# Changing a minibinder against an IDEAL domain-containing protein

The target is an IDEAL domain-containing protein from Bacillaceae.

Target sequence: MALQVGDWVYCVNVHQHTFGWLGFIEWIRPPECSVIFVRTRSNQPTRQERRMLLRYLEPAGIEGDWTSSELDVLINLALDTRDEEWFRDLIRRKGSDWVGNAL

Starting binder: NNLPGETEEEVERRINEKVKLLARAMEEGASPEEIVKLGLASLEGFRPSQKNKIFRRLRRVMSPEQWAKLMQIFAEGAKESRAKVKKVLLQ

Predicted complex (target, then binder):
């Protein structure tokens, strides 16, 4: 159950102004952490850093994978930086989605 | 994985630094040229999974409009070299 730096989280304490907001953990110093909130409970963009107790947070998980168009952009960045390892990782993800669709 | 001697927590902080830097540059209206340079520089020193994490977090922190603009800016980058590199990597 240990939250880590970089984890996406929701604030679940109903007494906080940030109840229901989505953010990610910037740093942890137990029992506290810093969260950079990026979406309000009504899904409106925001950017607020708040310190709060770890127990106020629950994991949000990673929202869906890249769209095909997003993958194409990242593949182009891998080409621009000549990063063969990243390029092949992205091609595999694009091919994995293709294989799944064909089945 | 990480730079030599770097903990996982230190990697996460570097990732978050790049995410905030790019998101702020977009919000402040930096030129497309500056965004491309910043984006390319921001990817240095990361493994593929970490680069993916940077972009996943950028997608989460940016408005849909700003994310779409960022994607367009990167899509219009240095197109001439891409064809050459793609041929080499696919052979």
């Amino acid at each position: 159950m240990a939250l880590q730096v970089g984890d996406w989280v929701y604030c679940v304490n109903v007494h906080q102004h940030t109840f229901g907001w989505l953010g990610f953990i910037e740093w942890i110093r137990p029992p506290e952490c810093s969260v950079i909130f990026v979406r309000t409970r009504s899904n409106q963009p925001t950017r607020q850093e708040r310190r709060m107790l770890l127990r106020y947070l629950e994991p949000a998980g990673i929202e869906g994978d890249w769209t095909s168009s997003e993958l194409d952009v990242l593949i182009n960045l891998a080409l621009d930086t000549r990063d063969e390892e990243w390029f092949r990782d992205l091609i595999r993800r694009k091919g994995s989605d293709w294989v799944g669709n064909a089945l | 994985n990480n730079l030599p001697g770097e903990t996982e927590e230190e990697v996460e902080r570097r990732i978050n630094e790049k995410v905030k830097l790019l998101a702020r540059a977009m919000e402040e209206g930096a030129s497309p040229e500056e965004i491309v340079k910043l984006g390319l520089a921001s990817l240095e020193g990361f493994r593929p999974s970490q680069k993916n994490k940077i972009f996943r977090r950028l997608r989460r922190v940016m408005s849909p409009e700003q994310w779409a603009k960022l994607m367009q800016i990167f899509a219009e980058g240095a197109k001439e070299s891409r064809a050459k590199v793609k041929k080499v990597l696919l052979q």

All structures and changes in binding described here come from computation, not from measurement.

## R59Y

Can tyrosine replace arginine in the binder's helix 3?

Prediction: The change is damaging, so the starting binder remains the working design. Arg59 forms a salt bridge with target Glu70, hydrogen-bonds to the Gly64 backbone and rests against Trp66. Tyrosine only grazes the target, probably because it lacks arginine's charge and flexible reach.

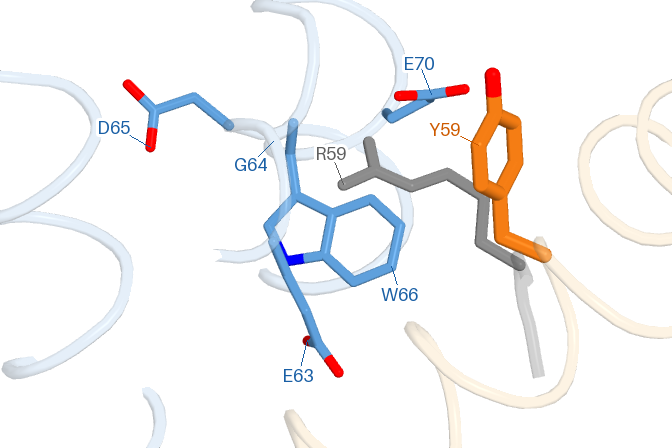
R59Y near target Gly64, Trp66 and Glu70, with the old side chain gray, the new one orange and target residues blue. Each close-up shows one of several predicted models, with close polar atoms joined by dashes; the text goes by what most predictions agree on, which may be fewer bonds.

## L89F

What does an aromatic ring do in helix 5?

Prediction: The effect is positive, and L89F is kept. Leu89 touches target Glu84 and Phe87 and makes a backbone hydrogen bond to Arg88. Phenylalanine retains these and reaches Leu79, Arg82 and Asp83. The broader coverage may help in this design, though that does not make it essential.

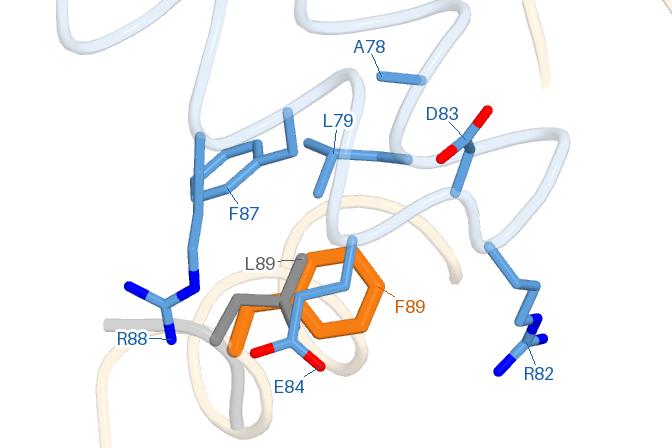
L89F among target Leu79, Arg82, Asp83, Glu84 and Phe87.

## R57E+M71K+F89L

How do two charge changes fare alongside a return to leucine?

Prediction: The combination is severely damaging and is dropped. In the working design, Arg57 lies against target Gly6 and Trp8, and Met71 against Val73. The variant alters both and undoes L89F. It cannot be placed reliably on the target, so contacts cannot show which change matters most.

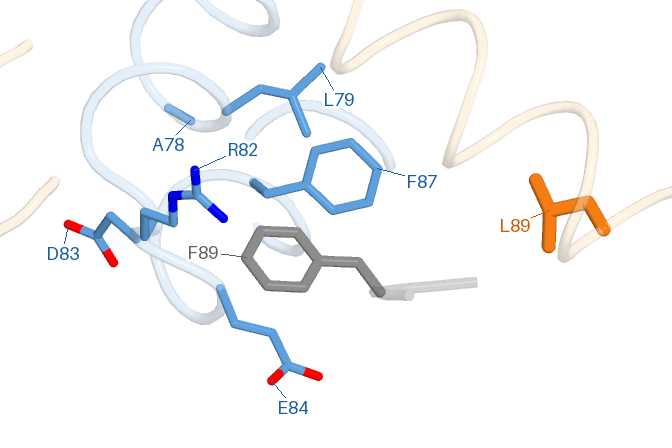
F89L, laid onto the earlier design's pose, near target Leu79, Glu84 and Phe87.

## F74A

What follows from trimming a helix 4 ring to a methyl group?

Prediction: The effect is negative, and Phe74 stays. Both side chains touch target Leu77, but alanine presumably buries less of it. New contacts elsewhere, including a salt bridge from binder Arg57 to target Glu63, do not compensate.

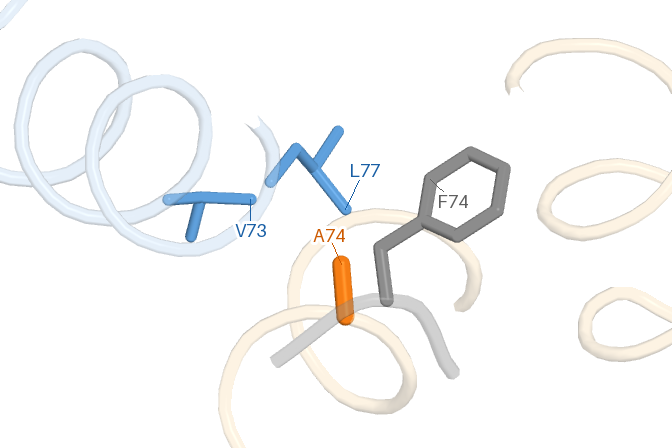
F74A beside target Val73 and Leu77.

## F74D+K86L

What if that ring becomes an acid while helix 5 gains a leucine?

Prediction: This pair is damaging and is set aside. Leu86 extends lysine's contact with target Leu79 to Phe87, Trp98 and Leu103, but Asp74 loses hold of target Leu77. Given F74A, the missing hydrophobic ring is the likelier cause, although K86L is not tested alone.

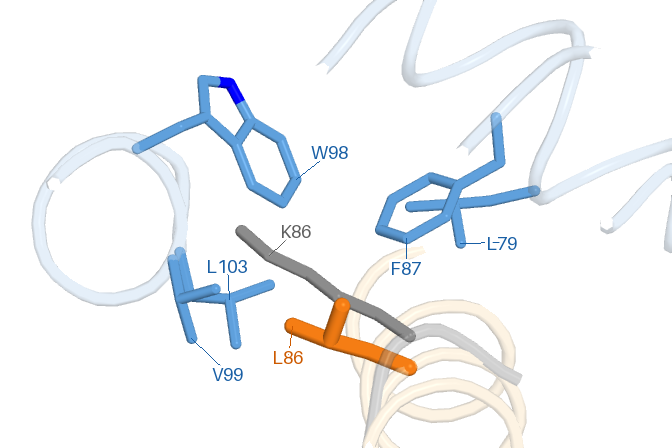
K86L with target Leu79, Phe87, Trp98 and Leu103.

## L40H+F55M+M62L

How does the binder respond to changes in helix 2, helix 3 and the following loop?

Prediction: Together they are advantageous, and all enter the working design. His40 settles against target Thr81, which leucine only brushes. Met55 keeps phenylalanine's contacts with target Trp66 and Leu74 but gives up Leu77 and Trp86 in this model. Leu62 gains a backbone hydrogen bond to target Arg39.

Elsewhere, binder Lys20 and Glu27 form salt bridges with target Glu26 and Arg47, respectively. The whole interface may sit better, but no single change can take the credit.

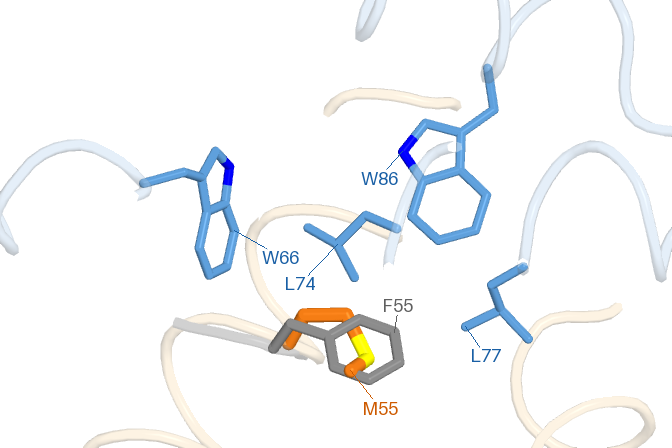
F55M amid target Trp66, Leu74, Leu77 and Trp86.

## L43T+V61L+W67F

What comes of resizing side chains in helices 2, 3 and 4?

Prediction: The effect is negative, and none is kept. Leu61 meets target Trp8 and Val38 more fully than valine does, but Thr43 loses target Leu77. Phe67 only skims target Trp66 and Glu70, and lacks the ring NH that tryptophan offers Glu70. These losses plausibly outweigh the gain.

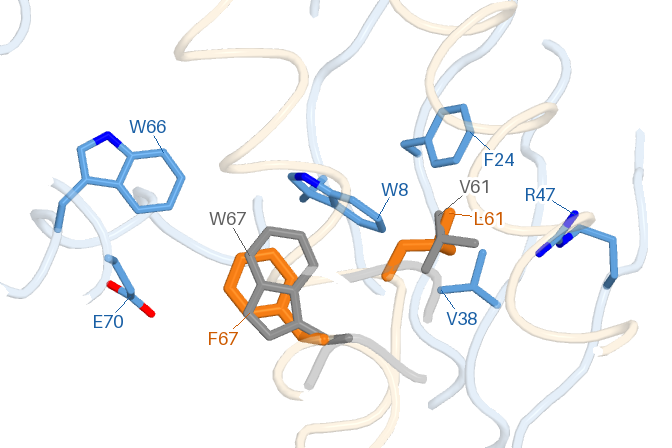
V61L and W67F with target Trp8, Val38, Trp66 and Glu70.

## R60F

Can a hydrophobic ring stand in for this helix 3 arginine?

Prediction: It is tolerated, with no clear gain, so Arg60 stays. Arginine touches target Trp8, Leu22 and Glu63, whereas phenylalanine covers Leu22, Ala60 and Ile62 and loses a backbone hydrogen bond to Arg39. One set of contacts seems to be traded for a comparable one.

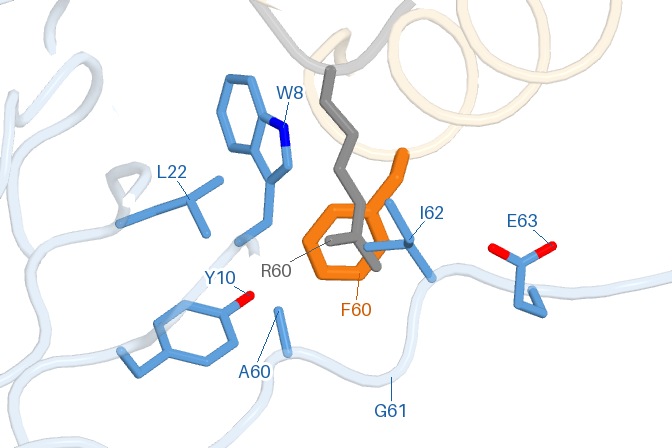
R60F near target Trp8, Leu22, Ala60 and Ile62.

## N52M+M71L

What happens with methionine in helix 3 and leucine in helix 4?

Prediction: The effect is about neutral, and the working design stands. Asn52 hydrogen-bonds to target Trp86 and Asp89, while Met52 nestles among Trp66, Leu74, Trp86, Leu90 and Arg93. Hydrophobic burial may repay the lost bonds. Leu71 preserves the contact with target Val73.

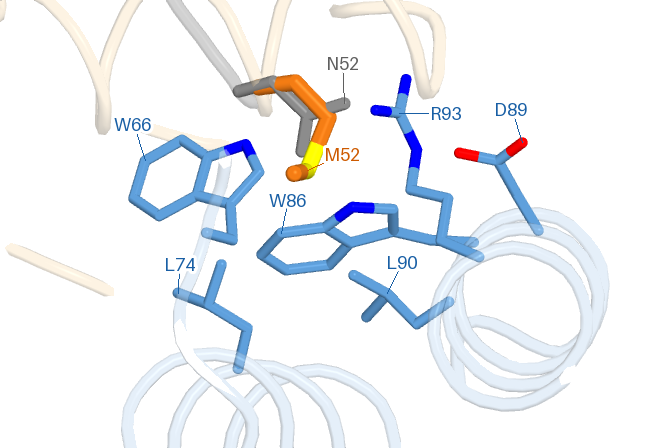
N52M among target Trp66, Trp86, Asp89 and Leu90.

## E12S+F89Y

How do hydroxyl-bearing side chains fare in helices 1 and 5?

Prediction: The pair is tolerated but makes little difference and is not adopted. The shorter Ser12 largely withdraws from target Val5 and Gly6. Tyr89 retains most of phenylalanine's packing and hydrogen-bonds to the backbone of target Arg82. These effects may cancel, or both may be small.

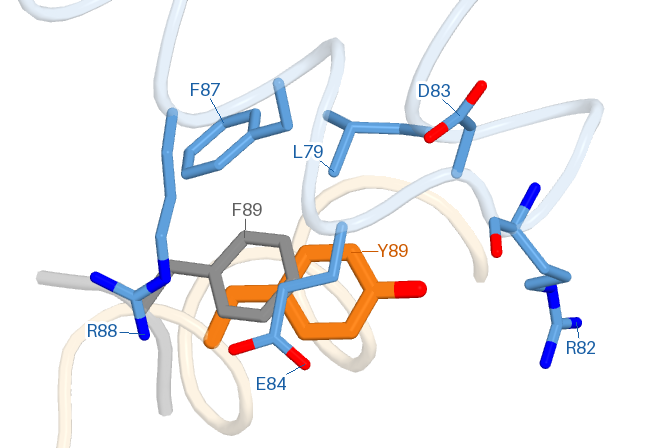
F89Y beside target Leu79, Arg82 and Phe87.

## H40K+R56P

What do lysine in helix 2 and proline in helix 3 bring?

Prediction: The effect is strongly negative, and both are discarded. Lys40 still touches target Thr81 and adds Asp80, while Pro56 keeps target Trp66 but loses Glu63. Nearby, binder Arg59 lets go of target Gly64 and Trp66. Proline lacks the backbone NH that a helix needs and may distort this stretch, though its effect is not isolated.

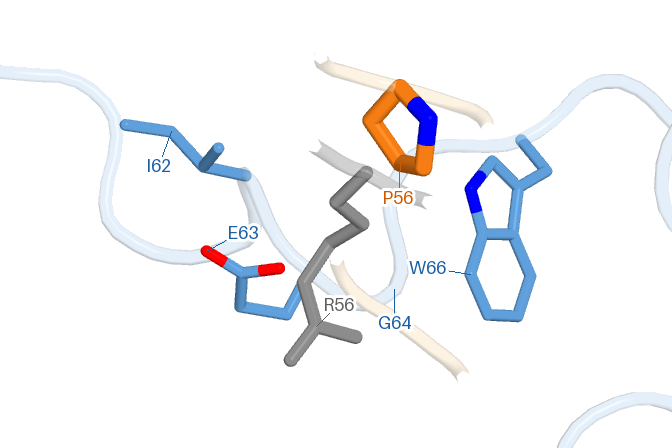
R56P near target Glu63, Gly64 and Trp66.

## K20L

What if a helix 1 lysine becomes leucine?

Prediction: This change is advantageous and is carried forward. Lysine's salt bridge with target Glu26 gives way to packing against Phe24 and Val38. Covering these nonpolar side chains is probably worth more than an ion pair that competes with water. Binder Arg13 and Asn16 also gain hydrogen bonds to the target backbone, while binder Arg57 loses one.

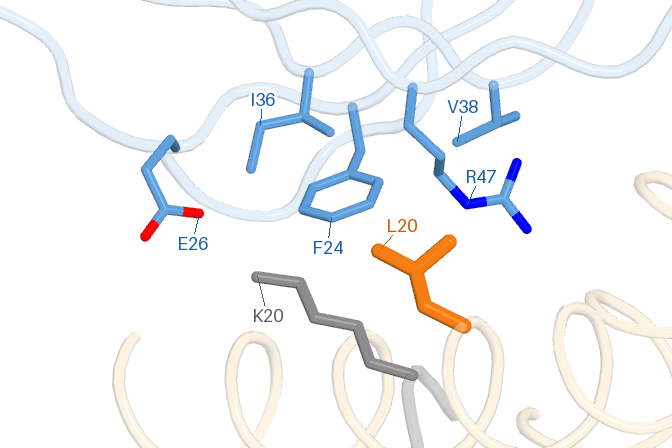
K20L with target Phe24, Glu26 and Val38.

## R47P+L62K

How do the binder's loops take proline and lysine?

Prediction: The pair is highly damaging and is rejected. Beforehand, binder Arg47 has no lasting contact and Leu62 only brushes target Arg39. Afterwards, no dependable binding arrangement emerges. The contacts do not explain this, though altered loop geometry might.

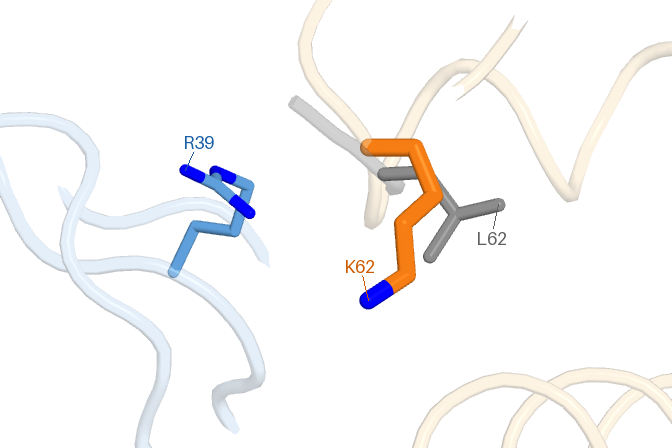
L62K, laid onto the earlier design's pose, near target Arg39.

## N52M

What does this helix 3 methionine do alone?

Prediction: It is tolerated without benefit, so Asn52 remains. Hydrogen bonds to target Trp86 and Asp89 again give way to packing around Trp66, Leu74, Trp86 and Leu90. The site appears to accept either chemistry.

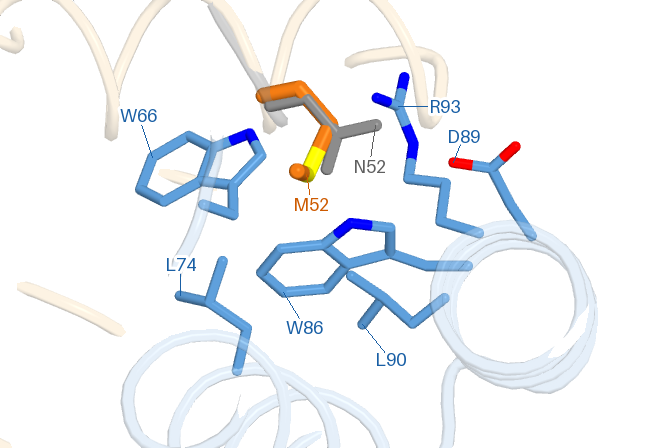
N52M with target Trp66, Leu74, Trp86 and Asp89.

## F89E

Can glutamate replace the ring in helix 5?

Prediction: The effect is roughly neutral, and Phe89 is retained. Glu89 makes no stable contact, and binder Arg82 and Val85 also leave target Leu79. These losses do not account for the outcome, especially after L89F. Perhaps the changes kept since then make this end of the interface dispensable.

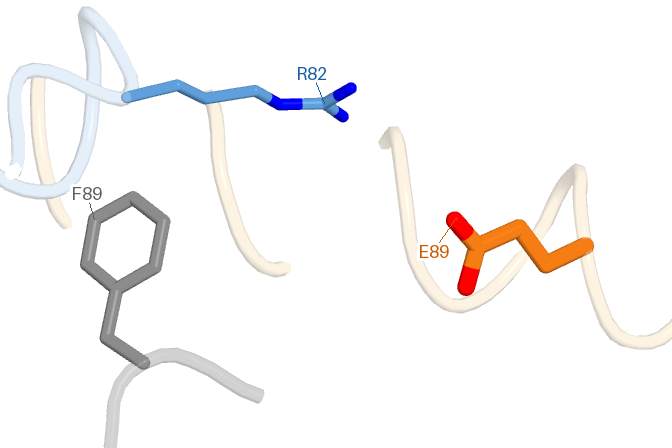
F89E near target Arg82, with the old binder laid onto the new pose.

## R56A+R60H

What results from replacing two helix 3 arginines with smaller residues?

Prediction: The effect is positive, and both changes are kept. Ala56 loses target Glu63 but still touches Trp66, and no longer puts a positive charge near target Arg93. His60 gives up a salt bridge to target Glu63 and hydrogen bonds to the target backbone. It keeps target Leu22, adds Ile62 and hydrogen-bonds to Tyr10.

Binder Arg59 also gains a salt bridge with target Asp65. Reduced repulsion and a closer fit may both contribute, but their shares cannot be separated.

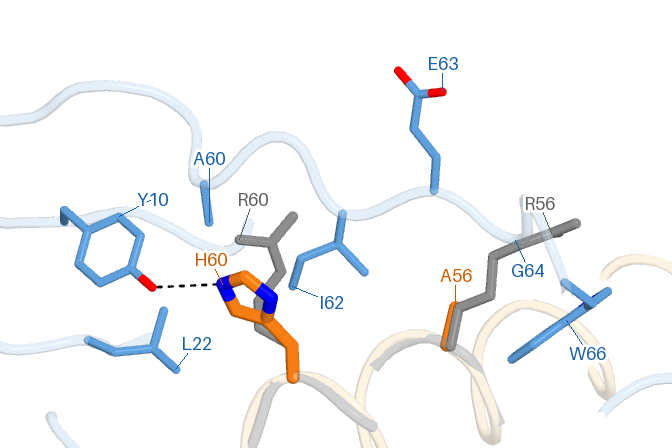
R56A and R60H with target Tyr10, Leu22, Ile62 and Trp66.

## K20L+L40H+F55M+R56A+R60H+M62L+L89F

The best design overall carries these changes and is predicted to be far better than the start, with a confidently modelled interface.

Final sequence: NNLPGETEEEVERRINEKVLLLARAMEEGASPEEIVKLGHASLEGFRPSQKNKIMARLRHVLSPEQWAKLMQIFAEGAKESRAKVKKVFLQ

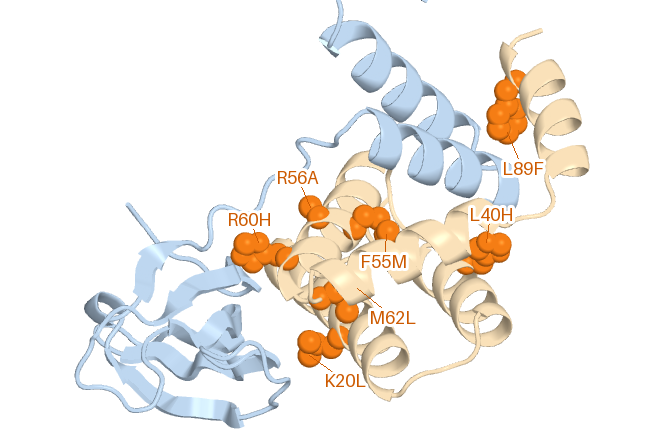
The whole final complex, with the target pale blue, the binder pale orange and side chains that differ from the start as orange spheres.

## What this target wants from a binder

The predictions favor hydrophobic cover on two surfaces. On the target's strands, binder Leu20 covers Phe24 and Val38. On its helices and the adjoining loop, binder Leu43, Met55 and a bulky Phe74 cover Trp66, Leu74, Leu77 and Trp86.

They also favor side chains that both pack and make polar bonds: binder Arg59 and Trp67 at target Trp66 and Glu70, and binder His60 at target Leu22 and Tyr10. His60 is supported jointly with a small, uncharged Ala56, just as His40, Met55 and Leu62 are supported only as a group. Binder position 52 accepts asparagine or methionine. At 89, phenylalanine is preferred to leucine early on, yet later designs tolerate tyrosine or glutamate.

The predictions argue against tyrosine at binder position 59 and against removing the ring at 74. Less certainly, because these changes come in combinations, they discourage shrinking Leu43 and Trp67, proline at 47 or 56, glutamate at 57, and lysine at 62 or 71.